# Mutating a minibinder against ribosomal protein bL17

The binder covers a mostly helical patch of bL17, a protein of the bacterial large ribosomal subunit. This surface mixes aromatic side chains with basic and polar ones, and includes a short acidic loop. The 91-residue minibinder meets it mainly through its first and third helices.

Target sequence: MRHKHGYRKLNRTSSHRKALLKNLAIAIINEERIETTLPKAKTLRSYVEKLVTKARVGDFNAHRAIFQYLQDKEATKKLLNEIAPKFVGVNGGYTRVIKTRLRRGDASQMAFIEFVK

Starting binder: SARALIEYYFQLASESDEEARRILREYAGEVERLVEMMRDWDDEALERLFRLIWAYVLEHDDGGSPEEMLAALERRIREVRAENAARRAAQ

The predicted pose of the binder on its target:
């Protein structure tokens, strides 16, 4: 760890990327709208909409699967009790991605991702 | 399954996954007894128990001691068992 190259490989960024995606999903569940880069917002949209689809089912198996994904008790409660019930009868389209600005420094395209309800 | 539901309850009621696993190991005998009380339950009975557990977890932030968590769980199991008996009697 200390200046050692313990990780010459990529096995790797998959674990780190899953953790980042999970944290972003928790953030949008808690805040219902967040700003991030456009590529991250698009990836997050796909992930979050799968979670909402499962949360609409609402049985024990769905509940457990969502908790296994998020590993966050409060975010799981909010998704299942507050967010998903608003989408009963709706098949997809639970979020929208709205381009906003270019970030200073690197000119990355930023976007909001938010629940449509 | 009955065991998966009990394991999930402790995951929700405990402060961490580590604590939930510790409780499941340290109280394994009591957990096995509770699983036996639900032998032969169908999916509807398990779902009714799940709803009682979920309501309890939403109202109780920390679940208390392991003994309190077990007592709360057993109370809900007995409620569903009583409902099952009442439905059979009313057939």

Every structure here is computed, and every effect comes from comparing predicted interfaces rather than from measurement. Each variant is built on and judged against the parent sequence, meaning the best design up to that point.

## F50Y and D61R

How do F50Y and D61R alter the interaction with the target? The predicted interaction is diminished. In the parent, F50 on the binder's third helix rests against target F60 and H63, while loop residue D61 makes no lasting contact. The variant cannot be placed reliably on the target, and the two effects cannot be separated.

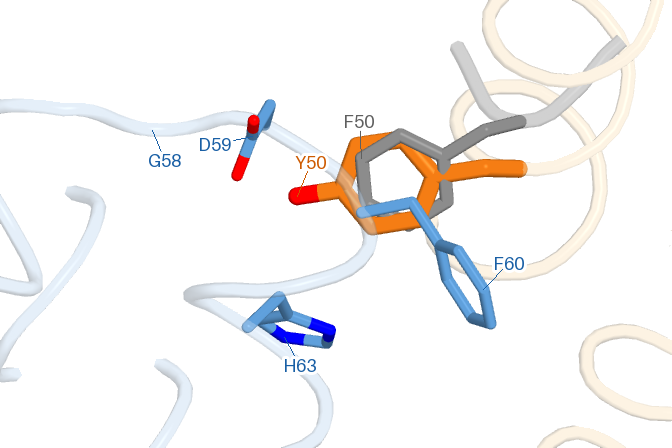
F50Y near target G58, D59, F60 and H63, with the old side chain in gray, the new one in orange and target residues in blue. In every panel, a dashed line is a polar contact in that particular model; the text follows the consensus of the predictions, so the two can differ.

## Y8F, A13K and F50Y

Does the binder bind better with Y8F, A13K and F50Y? No, predicted binding is about the same. On the first helix, F8 keeps Y8's contacts with target F60, H63, R64 and F67, but lacks the hydroxyl that hydrogen-bonds to the H63 backbone. Position 13 only grazes target K73 either way. Y50 adds a hydrogen bond to H63, while binder W54 loses its packing there, so gains and losses may cancel.

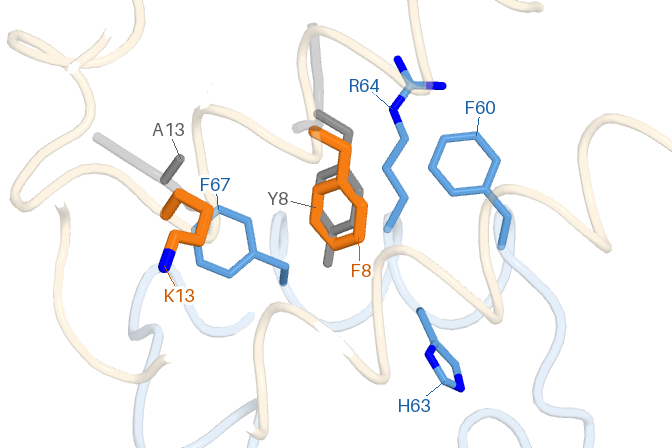
The Y8F and A13K variant beside target F60, H63, R64 and F67.

## F50Y

Does F50Y alone compromise recognition of the target? Yes, predicted recognition is severely compromised. The only addition is a hydroxyl on the ring that meets target F60 and H63, yet the model finds no dependable binding mode. The contacts do not explain why tyrosine is tolerated alongside Y8F and A13K.

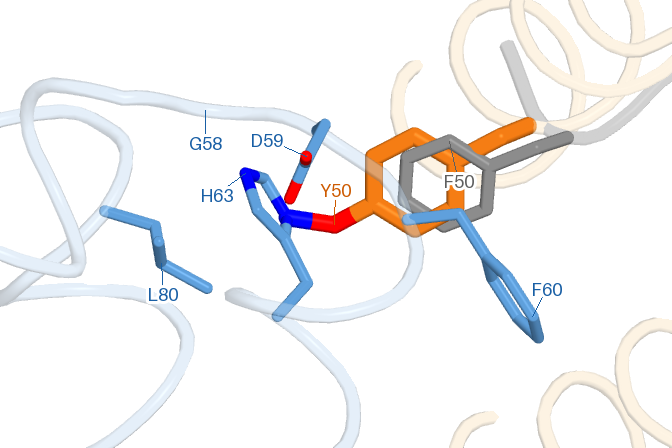
F50Y with target G58, D59, F60, H63 and L80.

## L5V, Y8V and A13E

What do L5V, Y8V and A13E do to the interaction? They greatly diminish it in the prediction, leaving the binder's position uncertain. Binder L5 normally touches target F60, and Y8 spans the surface from F60 to F67. Valine is shorter than either and less suited to a helix, which may contribute, though the charge added near target K73 is not tested separately.

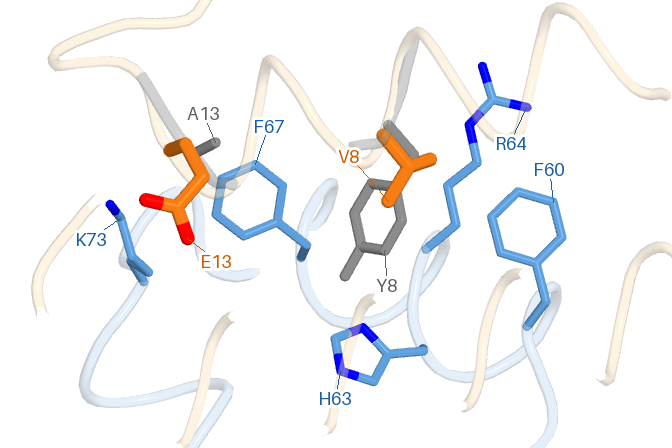
Y8V and A13E laid onto the parent's pose, with target F60, H63, R64, F67 and K73.

## W54E

Is binding better with W54E? No, it is predicted to be far worse, with no clear docking arrangement. Binder W54 lies against target H63 and K77 and hydrogen-bonds to N81. Glutamate might seem a good partner for a lysine, but it probably cannot replace the broad, flat surface of the tryptophan.

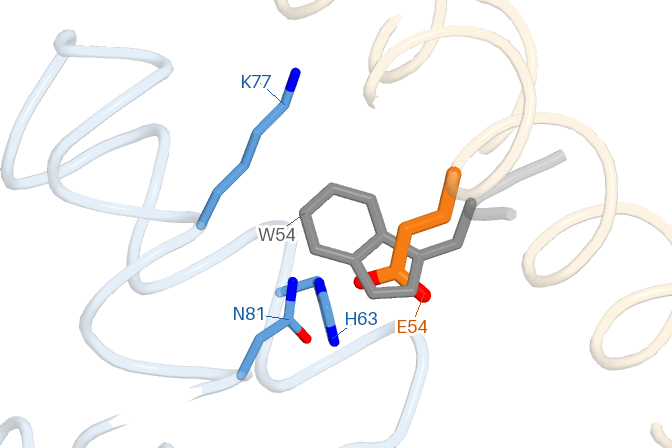
W54E alongside target H63, K77 and N81.

## Y8K

Does Y8K compromise recognition? Yes, modelled recognition falls sharply, and the binder has no settled position. Lysine removes the ring that sits among target F60, H63, R64 and F67. It would also bring a positive charge close to R64, so both shape and charge plausibly count against it.

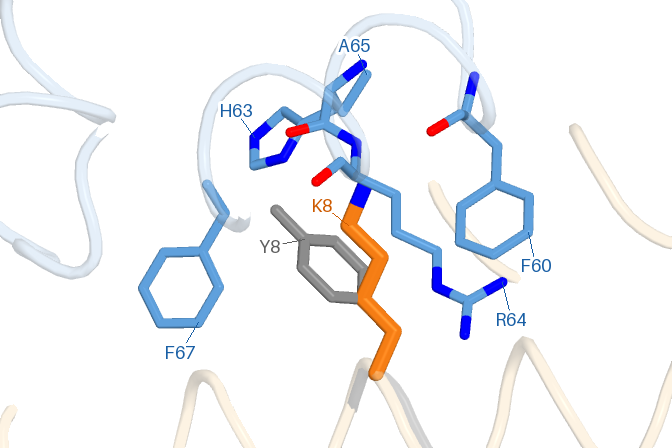
Y8K laid onto the parent's pose, with target F60, H63, R64, A65 and F67.

## Y8F and D61G

How does the interaction change with Y8F and D61G? It is predicted to be enhanced, and this variant becomes the parent sequence. F8 keeps the tyrosine's packing, so the hydrogen bond to the target H63 backbone appears dispensable. G61 brushes target K77, where D61 had no regular partner. Glycine may let the binder's loop settle more easily, but neither mutation can be credited alone.

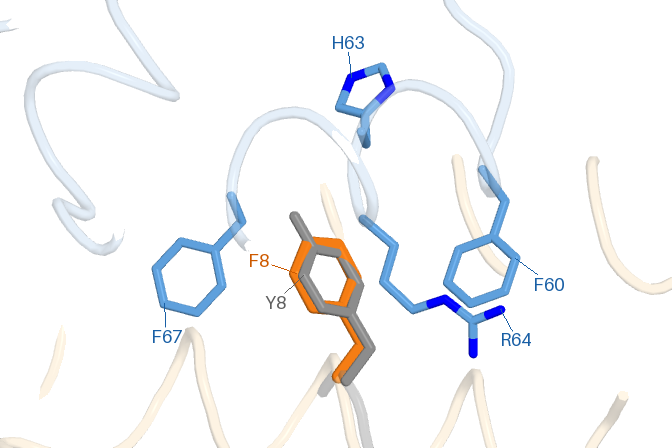
Y8F among target F60, H63, R64 and F67.

## V57E

Does the binder bind better with V57E? No, predicted binding is worse. V57, on the third helix, lightly touches target K77, whereas the glutamate forms no lasting contact. The salt bridge between binder D62 and target K73 also disappears, suggesting that the extra charge disturbs the nearby loop.

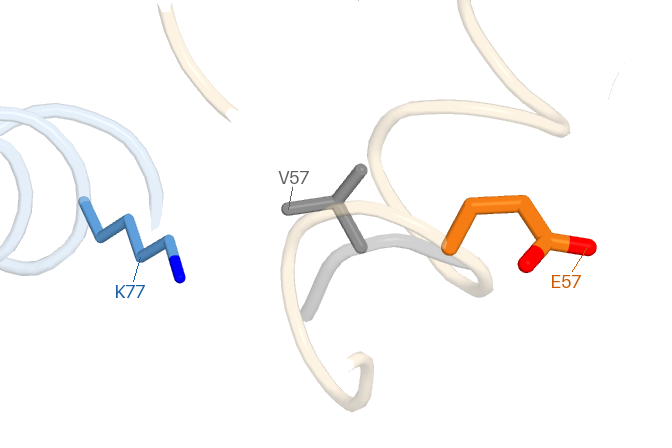
V57E next to target K77.

## F50H

Is recognition compromised by F50H? Yes, heavily, according to the prediction. Histidine keeps the contacts with target F60 and H63 and adds a hydrogen bond to H63, while binder L12 comes to rest against target F67. These gains do not explain the drop. One possibility is that burying a more polar ring costs more than its hydrogen bond returns.

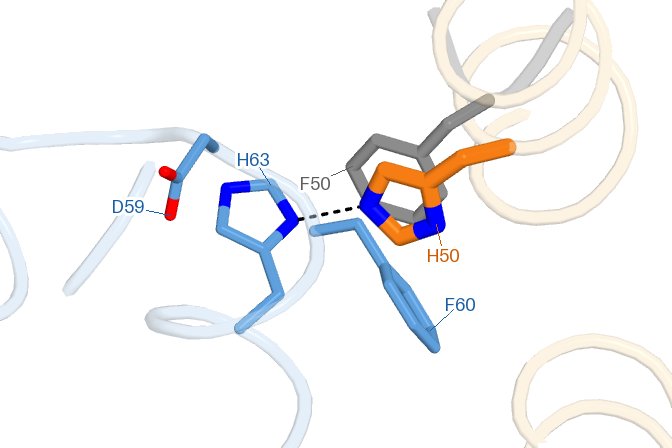
F50H with target D59, F60 and H63.

## S14G and F50H

How do S14G and F50H together alter the interaction? The computed interaction is diminished, though less than with F50H alone. H50 again hydrogen-bonds to target H63. In the binder's loop, position 14 holds target K73 through its backbone, so glycine keeps that bond. Binder L12 gains contact with target F67 as Q11 loses it. Glycine may soften the penalty, but the contacts do not show how.

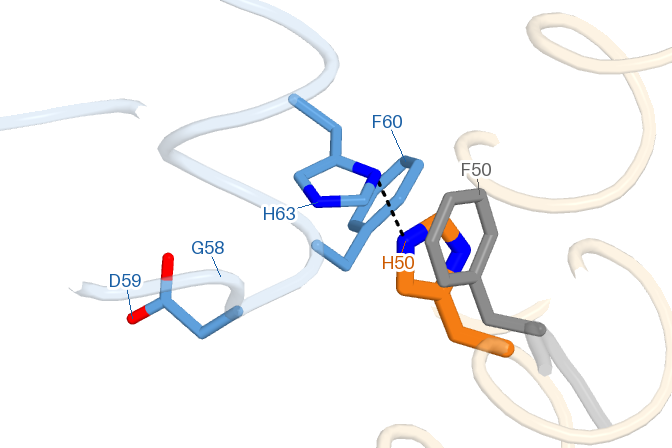
F50H in the double mutant, with target G58, D59, F60 and H63.

## L12M

Does the binder bind better with L12M? Yes, predicted binding is better, and the mutation is carried forward. In the parent, L12 offers only a backbone hydrogen bond to target K73. Methionine nestles against F67, K73 and K77, probably because its longer, flexible side chain reaches both the ring and the lysines' hydrocarbon stems. Meanwhile, binder W54 switches its hydrogen bond from target N81 to H63.

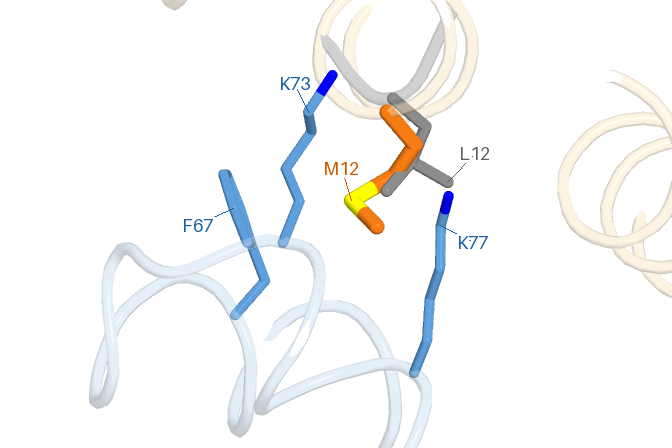
L12M among target F67, K73 and K77.

## A4E, D17V and I53S

Do A4E, D17V and I53S compromise recognition? Yes, predicted recognition is compromised. E4 keeps alanine's contact with target F60 and adds a salt bridge to R64. V17, on the second helix, newly meets target F67, and binder M12 reaches target T76. These additions do not account for the result. Position 53 has no steady target contact either way, so serine might weaken the binder's own core, though that is untested.

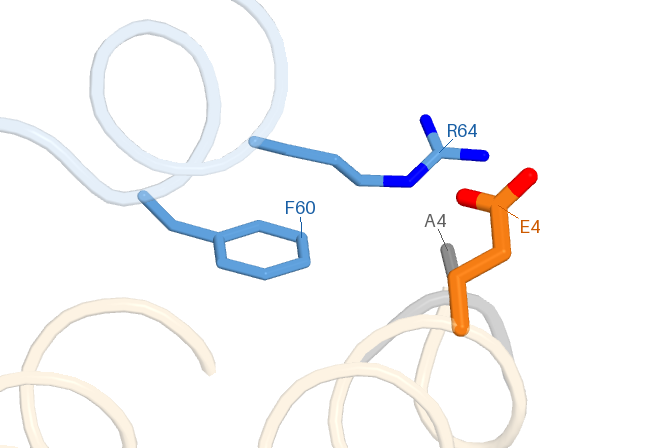
A4E beside target F60 and R64.

## E47D

What does E47D do to the interaction? It is greatly diminished in the model. E47, on the binder's third helix, lies along target D59 and F60 and hydrogen-bonds to the F60 backbone, despite sharing D59's negative charge. Aspartate is one carbon shorter, loses that bond and merely skims D59. Since the charge is unchanged, reach seems to be what matters.

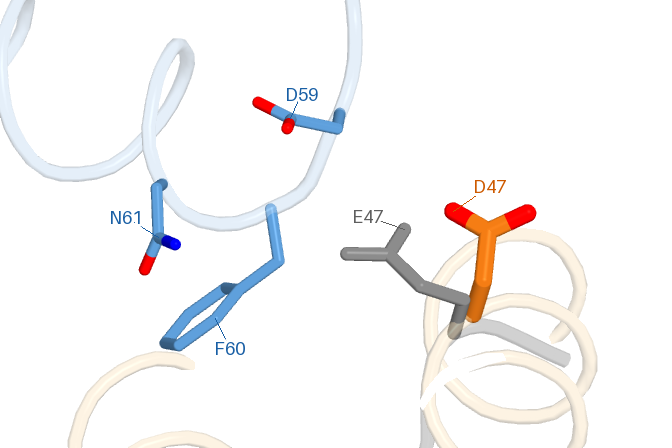
E47D near target D59, F60 and N61.

## S14V, F50M and W54L

Is binding better with S14V, F50M and W54L? No, it is expected to be much worse, and no trustworthy complex emerges. The binder loses both rings that flank target H63, and the loop residue bonded to target K73 becomes β-branched. Methionine and leucine are still hydrophobic, which hints that shape matters too, but the individual effects are unknown.

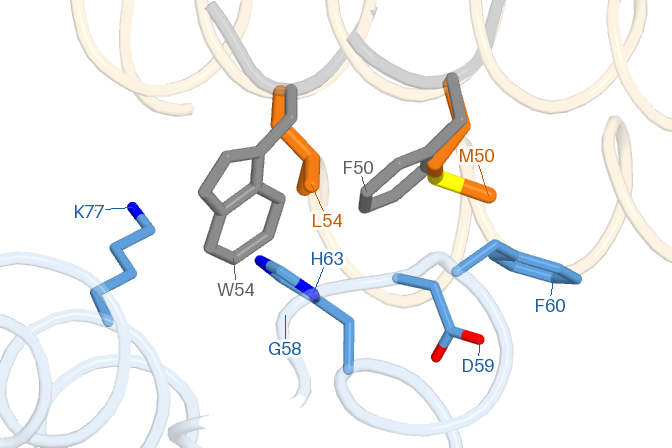
F50M and W54L laid onto the parent's pose, with target G58, D59, F60, H63 and K77.

## L5M, F50E and L58N

Do L5M, F50E and L58N compromise recognition? Yes, predicted recognition suffers badly, and the binder's placement becomes unreliable. In the parent, L5 and F50 both touch target F60, while L58 rests on target K77 and N81. F50E is a likely culprit because it swaps a ring for an acid near target D59, but this variant does not isolate it.

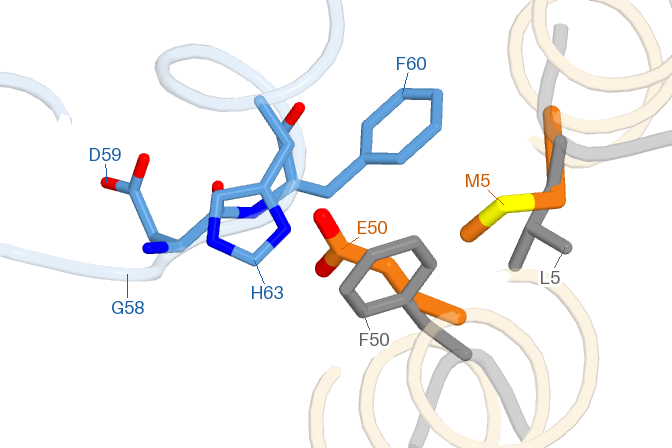
F50E and L5M with target G58, D59, F60 and H63.

## Q11M

How does Q11M alter the interaction? It leaves the predicted interaction essentially unaltered, so the parent keeps Q11. The glutamine leans on target F67, whereas methionine only grazes F67 and K73. This first-helix position seems to gain little from a more hydrophobic side chain.

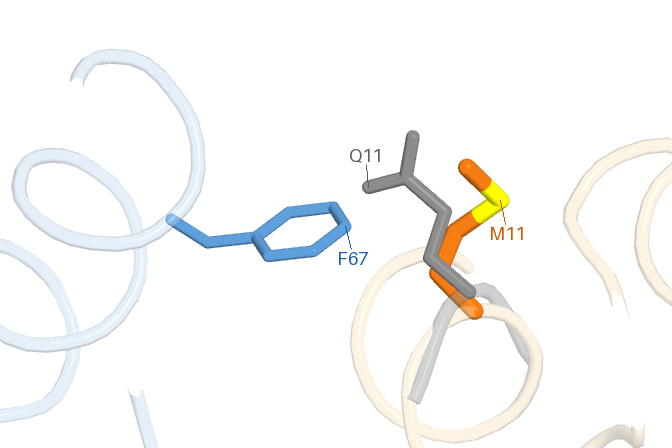
Q11M next to target F67.

## A4G, E15Q and L58N

Does the binder bind better with A4G, E15Q and L58N? Yes, it is predicted to, and all three enter the parent sequence. N58 trades leucine's packing on target K77 and N81 for a hydrogen bond to N81, and binder W54 now both touches and hydrogen-bonds to N81. G4 only skims target F60 and R64, and position 15 stays in glancing contact with K73. The bonds around N81 are a plausible source of the gain, although the mutations are only tested together.

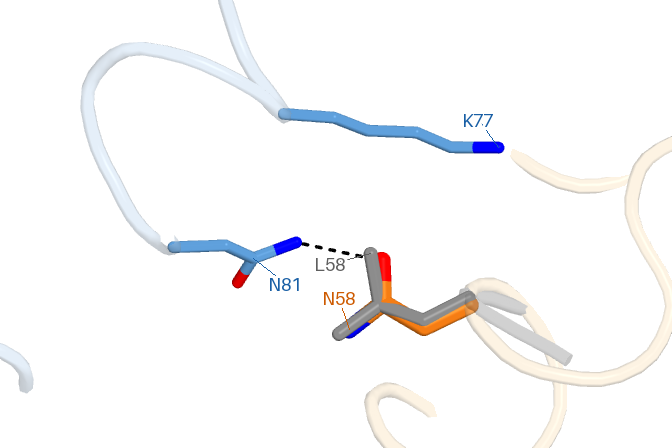
L58N beside target K77 and N81.

## F50Y in the updated parent

Does F50Y compromise recognition in this background? Yes, the predicted loss is large. Y50 keeps the contacts with target F60 and H63 and hydrogen-bonds to H63, but binder W54 no longer packs against that histidine. The same exchange occurs in the neutral variant with Y8F and A13K, so it cannot fully explain the drop.

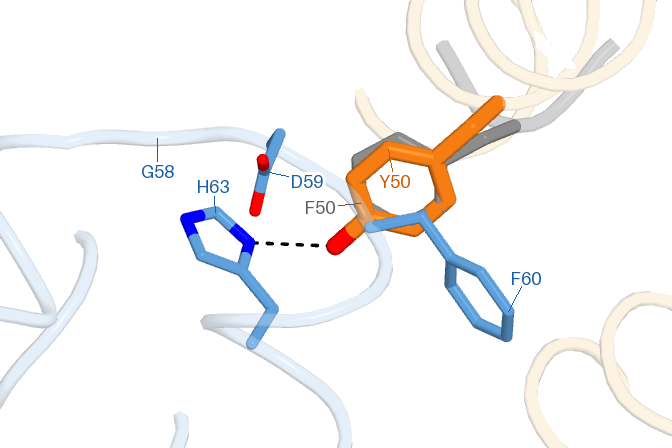
F50Y in the updated parent, with target G58, D59, F60 and H63.

## What bL17 wants from a binder

The best design carries A4G, Y8F, L12M, E15Q, L58N and D61G. Its modelled interface is well defined, and it is predicted to bind far better than the starting design.

Final binder: SARGLIEFYFQMASQSDEEARRILREYAGEVERLVEMMRDWDDEALERLFRLIWAYVNEHGDGGSPEEMLAALERRIREVRAENAARRAAQ

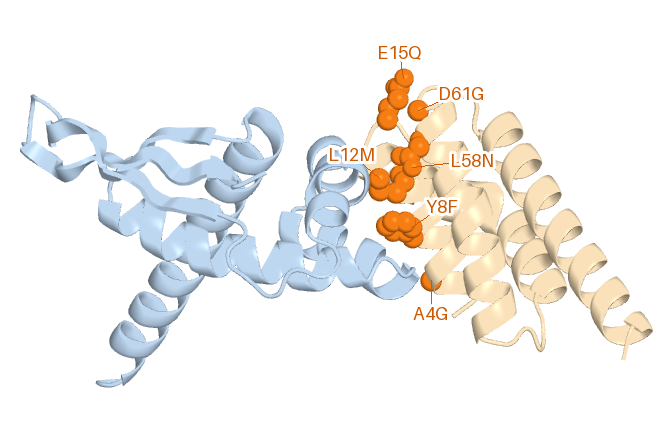
The final complex, with the target in pale blue, the binder in pale orange and the side chains that differ from the start as orange spheres.

The predictions favor aromatic rings around target F60 and H63. On the binder, that means phenylalanine or tyrosine at position 8, phenylalanine at 50 and tryptophan at 54, with L5 also covering F60. Methionine suits position 12, where it reaches target F67, K73 and K77, while position 11 accepts glutamine or methionine.

Around this core, the favored design makes well-placed polar contacts. Binder E47 reaches the target F60 backbone, and R51 the G58 backbone. W54 and N58 hydrogen-bond to target N81, while target K73 is held by the backbone at binder positions 12 and 14 and by a salt bridge from D62.

The predictions argue against charged replacements at binder positions 8, 54 and 57, and against shortening E47. They also disfavor polar rings at 50, where tyrosine is tolerated in just one combination. On this surface, an added hydrogen bond or salt bridge is no guarantee of better predicted binding.